Engineer: The target is a DUF3081 domain-containing protein: MKHTLLRIANELNELILHSDARIECQFARHNDETFTVYLLHFDDRYELCISHLSISTNYSDEEAQEIYEQMKRVIAGEELINE

The starting design is a 70-residue minibinder: MSEKEKKPVELLEELFETGDYEEVAREIYKAGIKEFVKVVKEMTKSGEFSPSQAFEAYIVVKMAEELEKQ

The predicted pose of the binder on its target:
Amino acid sequence: MKHTLLRIANELNELILHSDARIECQFARHNDETFTVYLLHFDDRYELCISHLSISTNYSDEEAQEIYEQMKRVIAGEELINE
Amino acid sequence: MSEKEKKPVELLEELFETGDYEEVAREIYKAGIKEFVKVVKEMTKSGEFSPSQAFEAYIVVKMAEELEKQ
Repeated sequence: MKHTLLRIANELNELILHSDARIECQFARHNDETFTVYLLHFDDRYELCISHLSISTNYSDEEAQEIYEQMKRVIAGEELINE
Repeated sequence: MSEKEKKPVELLEELFETGDYEEVAREIYKAGIKEFVKVVKEMTKSGEFSPSQAFEAYIVVKMAEELEKQ
């Protein structure tokens, strides 16, 4: 999962550079040695003008792939994150 | 003297200074989640918060809302 998550994080950063969406991507290592990729989306349509998605190294491959596909649609401006 | 709830700005300062999300979330719940949310939304929308500050405030709001459900 760590190598998969690193590849996802690198792909997200590339997508963000080519998008007009207000997005921040964070890659964090936690104390229990899990890693998380956070996608922050800033949009005034959210209650707090921000929402997020995340993928952690303890997620299943299927769950990670589903969330990653959602992240791509958000970056592309195709949908908002569900609250 | 009666106990006074902290104002949203004071809670945000405590959050950013201490990083004690659990304690700040409890204080937000006691002082009023709706008033705190209003300030966080305004600061995030205006760009006054850095992206990291906006995310920290968003997380602590979600934690306070979880306490409300208990």

How does it sit?

Analyst: All structures and outcomes here are computed, with effects judged from a modelled interface and none confirmed by experiment. The binder's third and fourth helices lie against target strands bearing Tyr38, Leu40, Phe42, Ile50, Ser51 and His52, and a target loop bearing Asp44, Glu47, Leu48 and Cys49. The third helix mainly meets the loop, while the fourth spans both.

Engineer: What does Tyr58Glu do in the binder's fourth helix?

Analyst: It is predicted to be harmless, with no gain, so the starting design remains the incumbent. Tyrosine lies against the target's Leu48, Ile50, Ser51 and His52 and hydrogen-bonds to His52. Glutamate gives up the packing on His52 but keeps a hydrogen bond and the other contacts, which may be enough here.

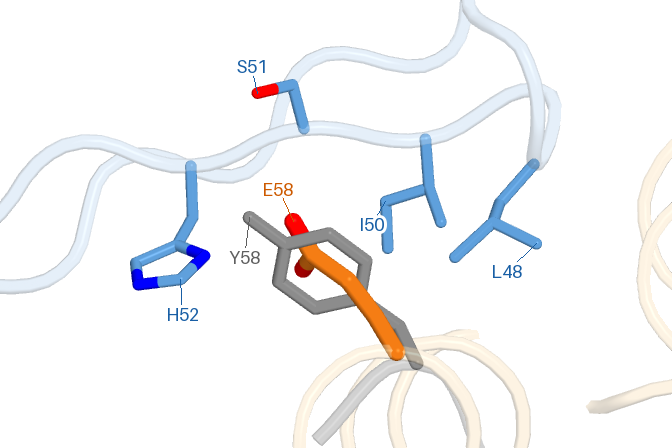
Tyr58Glu beside target Leu48, Ile50, Ser51 and His52, with the old side chain gray, the new one orange and target residues blue. Dashes in these pictures mark polar contacts in a single prediction; only those that persist from model to model count as bonds in the text.

Engineer: And Phe55Leu, one turn earlier?

Analyst: That is a large predicted loss. Phenylalanine spans the target's Tyr38, Leu40, Ile50 and His52, whereas leucine reaches only Leu40 and His52. The binder's Tyr58 also loses its hydrogen bond, and two new salt bridges elsewhere do not compensate. This patch seems to need the breadth of a ring.

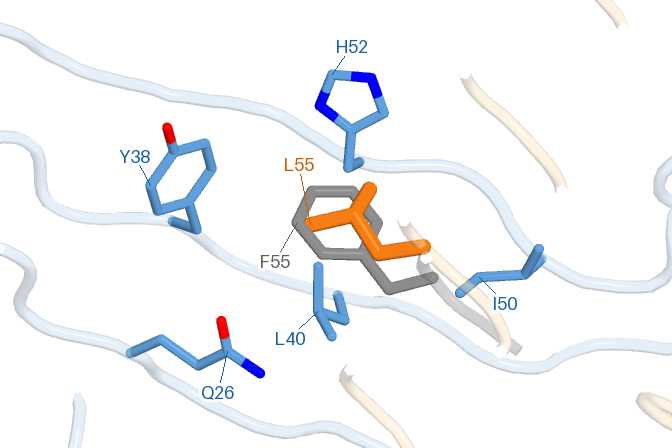
Phe55Leu with target Gln26, Tyr38, Leu40, Ile50 and His52.

Engineer: What about Lys45Ala, in the third helix?

Analyst: The score is about level, and the incumbent stays. Lysine rests against the target's Asp44 and Cys49. Alanine keeps only Cys49, so the Asp44 contact appears dispensable.

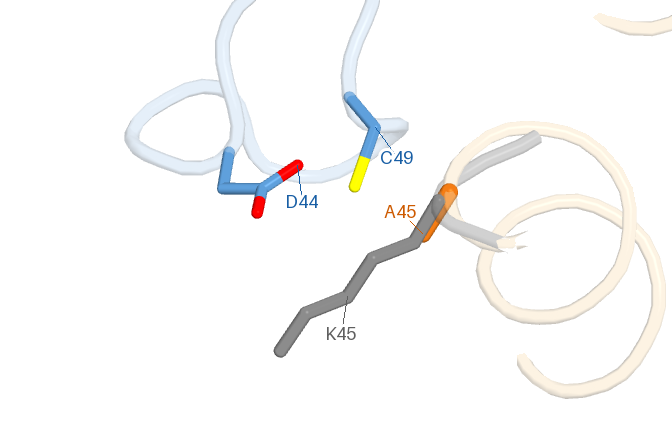
Lys45Ala with target Asp44 and Cys49.

Engineer: How does Glu65Arg fare?

Analyst: This mutant is superior by the score and becomes the incumbent. The binder's glutamate sits close to the target's Glu47, pairing like charges. Arginine turns that repulsion into a salt bridge, the likely source of the gain. The binder's Tyr58 also adds a hydrogen bond to the backbone of target His52.

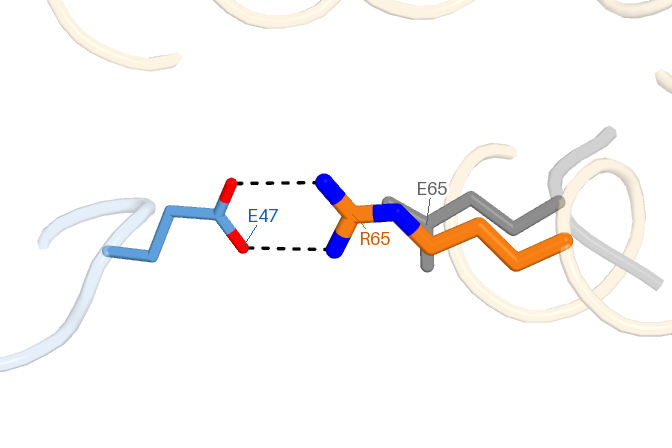
Glu65Arg with target Glu47.

Engineer: With Arg65 in place, what comes of Val37Lys/Tyr58Asn?

Analyst: The pair is predicted to be very harmful. Lys37, in the third helix, keeps valine's contact with target Leu48 and forms a salt bridge to Glu47. The short Asn58, however, touches only Ile50 and loses both of tyrosine's hydrogen bonds to His52. That is a plausible cause, though neither swap is isolated.

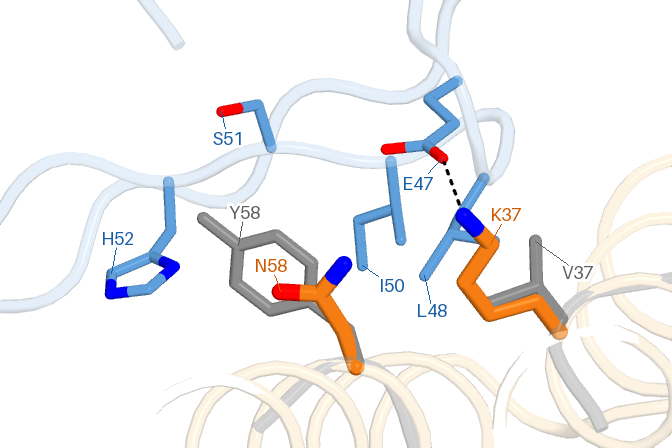
Val37Lys/Tyr58Asn with target Glu47, Leu48, Ile50, Ser51 and His52.

Engineer: And Val37Tyr by itself?

Analyst: It is inferior by the score. Like valine, tyrosine lies against the target's Glu47 and Leu48, and it adds a hydrogen bond to Glu47. The binder's Lys41 gains contact with Leu48 while Tyr58 loses it. Perhaps the bulk disturbs how the helices sit on the loop.

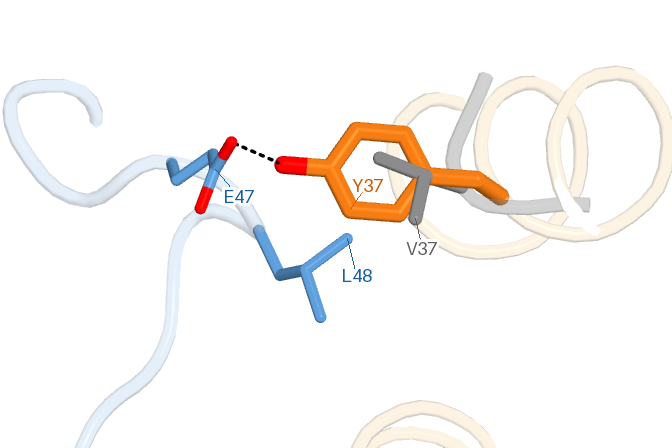
Val37Tyr with target Glu47 and Leu48.

Engineer: What happens with Lys41Leu/Arg65Leu?

Analyst: The predicted loss is large. In the incumbent, Lys41 of the third helix leans on target Cys49 and Arg65 pairs with Glu47. The mutant cannot be placed reliably, so its contacts are unknown. Removing two positive charges beside an acidic loop may be responsible, but the blame cannot be divided.

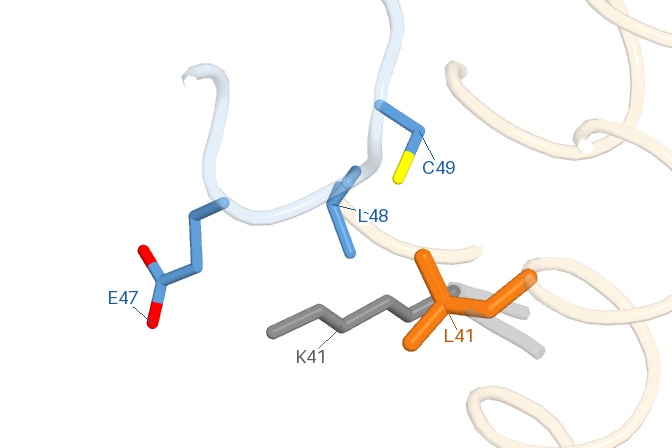
Lys41Leu with target Glu47, Leu48 and Cys49.

Engineer: What about Lys41Glu, leaving Arg65 alone?

Analyst: That is predicted to be harmful. Where lysine rests on target Cys49, glutamate only grazes Glu47, Leu48 and Cys49, and the binder's Thr44 slips off target Ile50. A long, positive side chain probably suits this acidic neighborhood better.

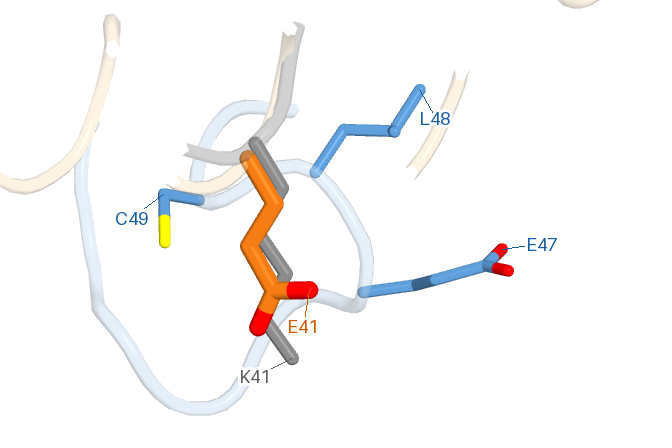
Lys41Glu with target Glu47, Leu48 and Cys49.

Engineer: How does Lys45Val compare?

Analyst: It brings a predicted loss. Valine keeps target Cys49 and gives up Asp44, as alanine does harmlessly in the starting design. Here, though, the binder's Thr44 also loses Ile50, and Tyr58 its bond to the His52 backbone. Valine branches close to the backbone and suits helices less well than lysine or alanine, which might explain the difference.

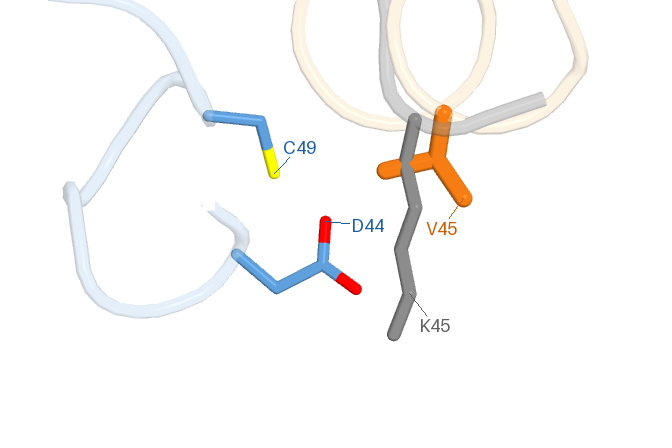
Lys45Val with target Asp44 and Cys49.

Engineer: And Val37Ala/Ser52Asn?

Analyst: This is a predicted gain, and the mutant takes over as incumbent. Alanine withdraws from target Glu47 and only brushes Leu48, which the binder's Lys41 now lies against. Asn52, in the fourth helix, has as little contact with target Gln26 as serine does. These contacts do not clearly explain the gain, and neither swap can claim it alone.

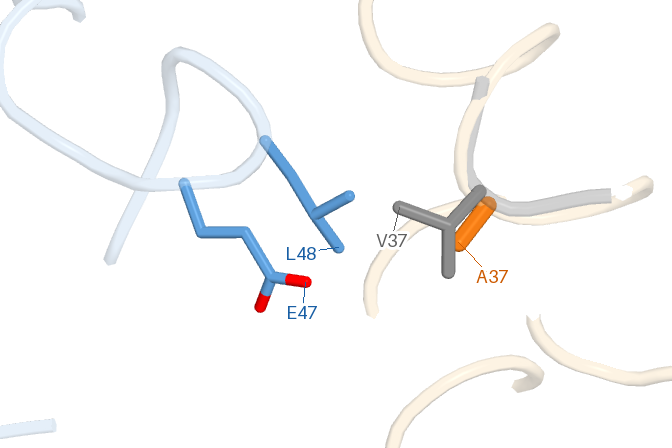
Val37Ala with target Glu47 and Leu48.

Engineer: Building on that, what does Pro51Ser/Glu68Ala do?

Analyst: The pair is predicted to be harmless but no improvement, so it is not kept. Proline, early in the fourth helix, sits against the target's Glu24 and Phe42. Serine keeps Phe42 and hydrogen-bonds to Glu24, apparently an even trade. Binder position 68 makes no lasting target contact either way.

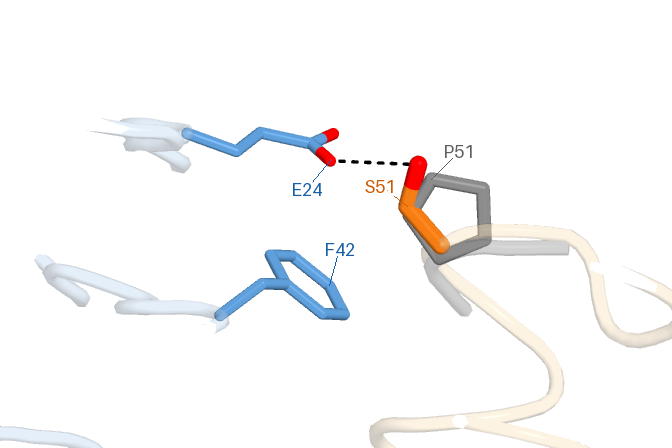
Pro51Ser with target Glu24 and Phe42.

Engineer: What about Glu48Ala, in the binder loop between those helices?

Analyst: The score is essentially unchanged, and the incumbent holds. Neither side chain engages the target consistently, so there is probably little to lose or gain.

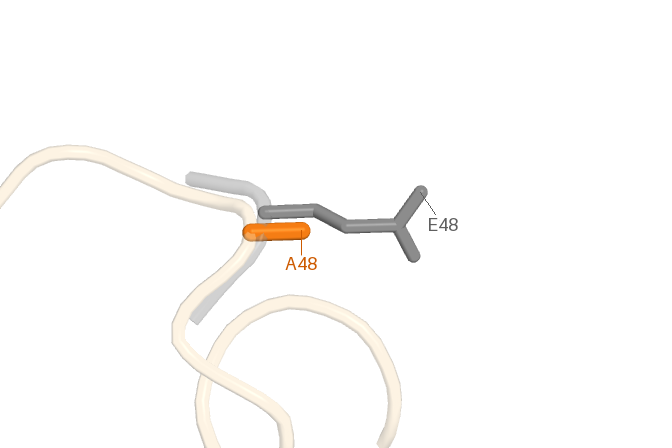
Glu48Ala, with no target residue close enough to be drawn.

Engineer: And Pro51Ser alone?

Analyst: It is neutral by the score and is not adopted. Serine again exchanges packing on target Glu24 for a hydrogen bond while staying on Phe42. This suggests the earlier pair hides no opposing effects.

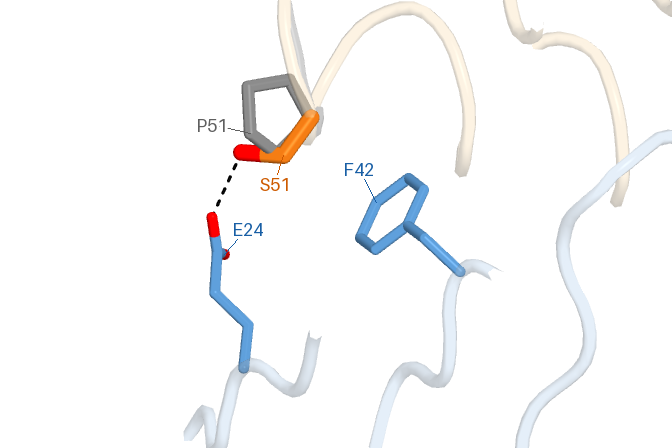
Pro51Ser with target Glu24 and Phe42.

Engineer: How does Thr44Val fare, in the third helix?

Analyst: It is predicted to be harmless, leaving the incumbent in place. Valine has nearly threonine's shape and meets the same target residues, Phe42, Cys49 and Ile50, although the binder's Phe55 loses Ile50. Shape seems to matter more than the hydroxyl.

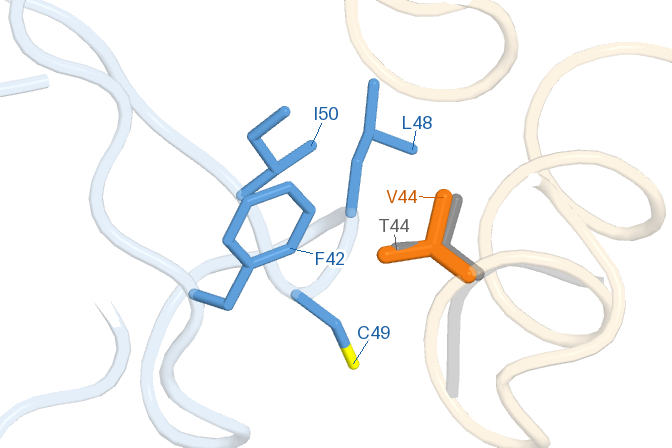
Thr44Val with target Phe42, Leu48, Cys49 and Ile50.

Engineer: What if the swaps are Thr44Val/Tyr58Glu?

Analyst: That mutant is far inferior by the score. Val44 keeps threonine's contacts. Glu58 picks up target Leu48 and retains one hydrogen bond to His52, but loses tyrosine's packing there and the backbone bond. The binder's Lys41 also leaves Leu48, and Phe55 leaves Ile50. Each swap is tolerated singly, but Tyr58Glu alone is known only in the starting design, which lacks that backbone bond. Either the swaps combine badly or the incumbent relies more on its tyrosine.

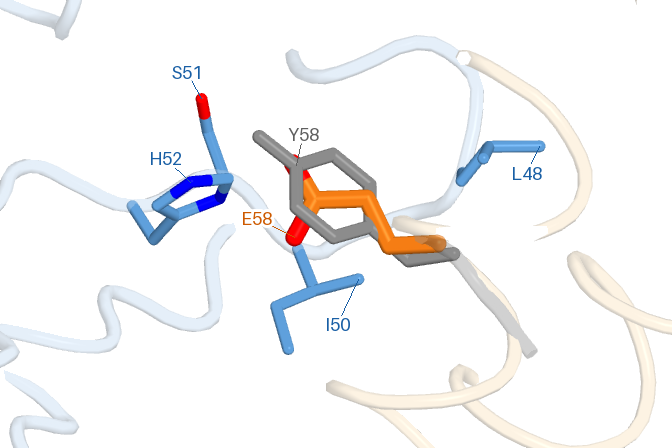
Tyr58Glu with target Leu48, Ile50, Ser51 and His52.

Engineer: And Pro51Ser/Phe55Leu?

Analyst: The result is a large predicted loss. Ser51 makes its usual bond to target Glu24, while Leu55 again fails to reach Tyr38 and Ile50, and the binder's Tyr58 loses both hydrogen bonds to His52. Since Pro51Ser alone is neutral and Phe55Leu alone is very harmful in the starting design, leucine is the likely cause.

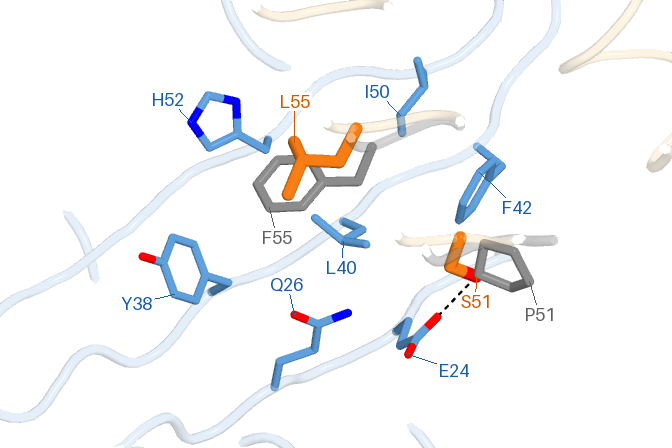
Pro51Ser/Phe55Leu with target Glu24, Gln26, Tyr38, Leu40, Phe42, Ile50 and His52.

Engineer: What does Pro51Lys do?

Analyst: It is predicted to make no real difference, so proline stays. Lysine rests on the same target residues, Glu24 and Phe42, without forming a salt bridge. The position appears to accept quite different side chains.

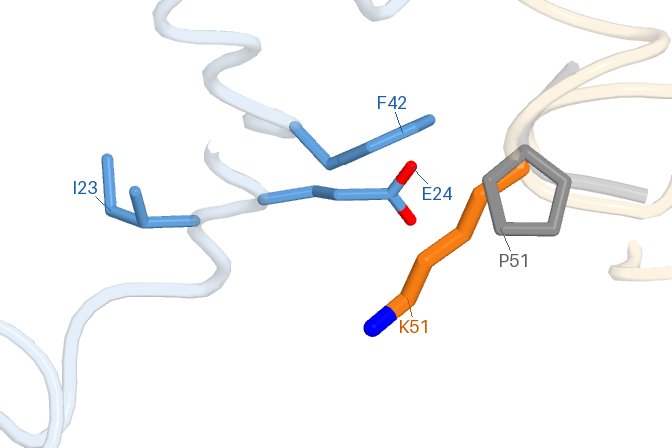
Pro51Lys with target Ile23, Glu24 and Phe42.

Engineer: Where does that leave the design?

Analyst: The best overall carries Val37Ala/Ser52Asn/Glu65Arg. It is superior to the start by the score, and its interface is modelled with confidence.

Its sequence is: MSEKEKKPVELLEELFETGDYEEVAREIYKAGIKEFAKVVKEMTKSGEFSPNQAFEAYIVVKMARELEKQ

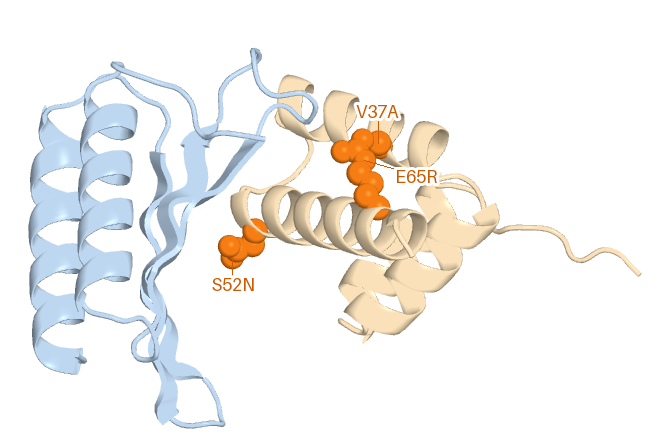
The whole final complex, with the target pale blue, the binder pale orange and side chains that differ from the start as orange spheres.

Engineer: What does this target want from a binder?

Analyst: On the strands, the predictions favor a broad aromatic side chain at binder position 55, covering target Tyr38, Leu40, Ile50 and His52, and a tyrosine at 58 that hydrogen-bonds to His52. At 44, threonine or similarly shaped valine fits against target Phe42, Cys49 and Ile50. Along the target's acidic loop they favor long, positive side chains: Arg65 paired with Glu47, and Lys41 lying on Leu48 and Cys49. Binder Ala54 on target Phe42 and Val61 on Leu48 add nonpolar contact, but are untested.

Alanine at binder position 37 is favored together with Asn52, while positions 48, 51 and 68 look tolerant. The predictions argue against leucine at 55, glutamate at 41 or 65, a bulky ring at 37 and valine at 45. They also counsel caution in replacing Tyr58 alongside other swaps, since changes that look harmless separately can be costly together.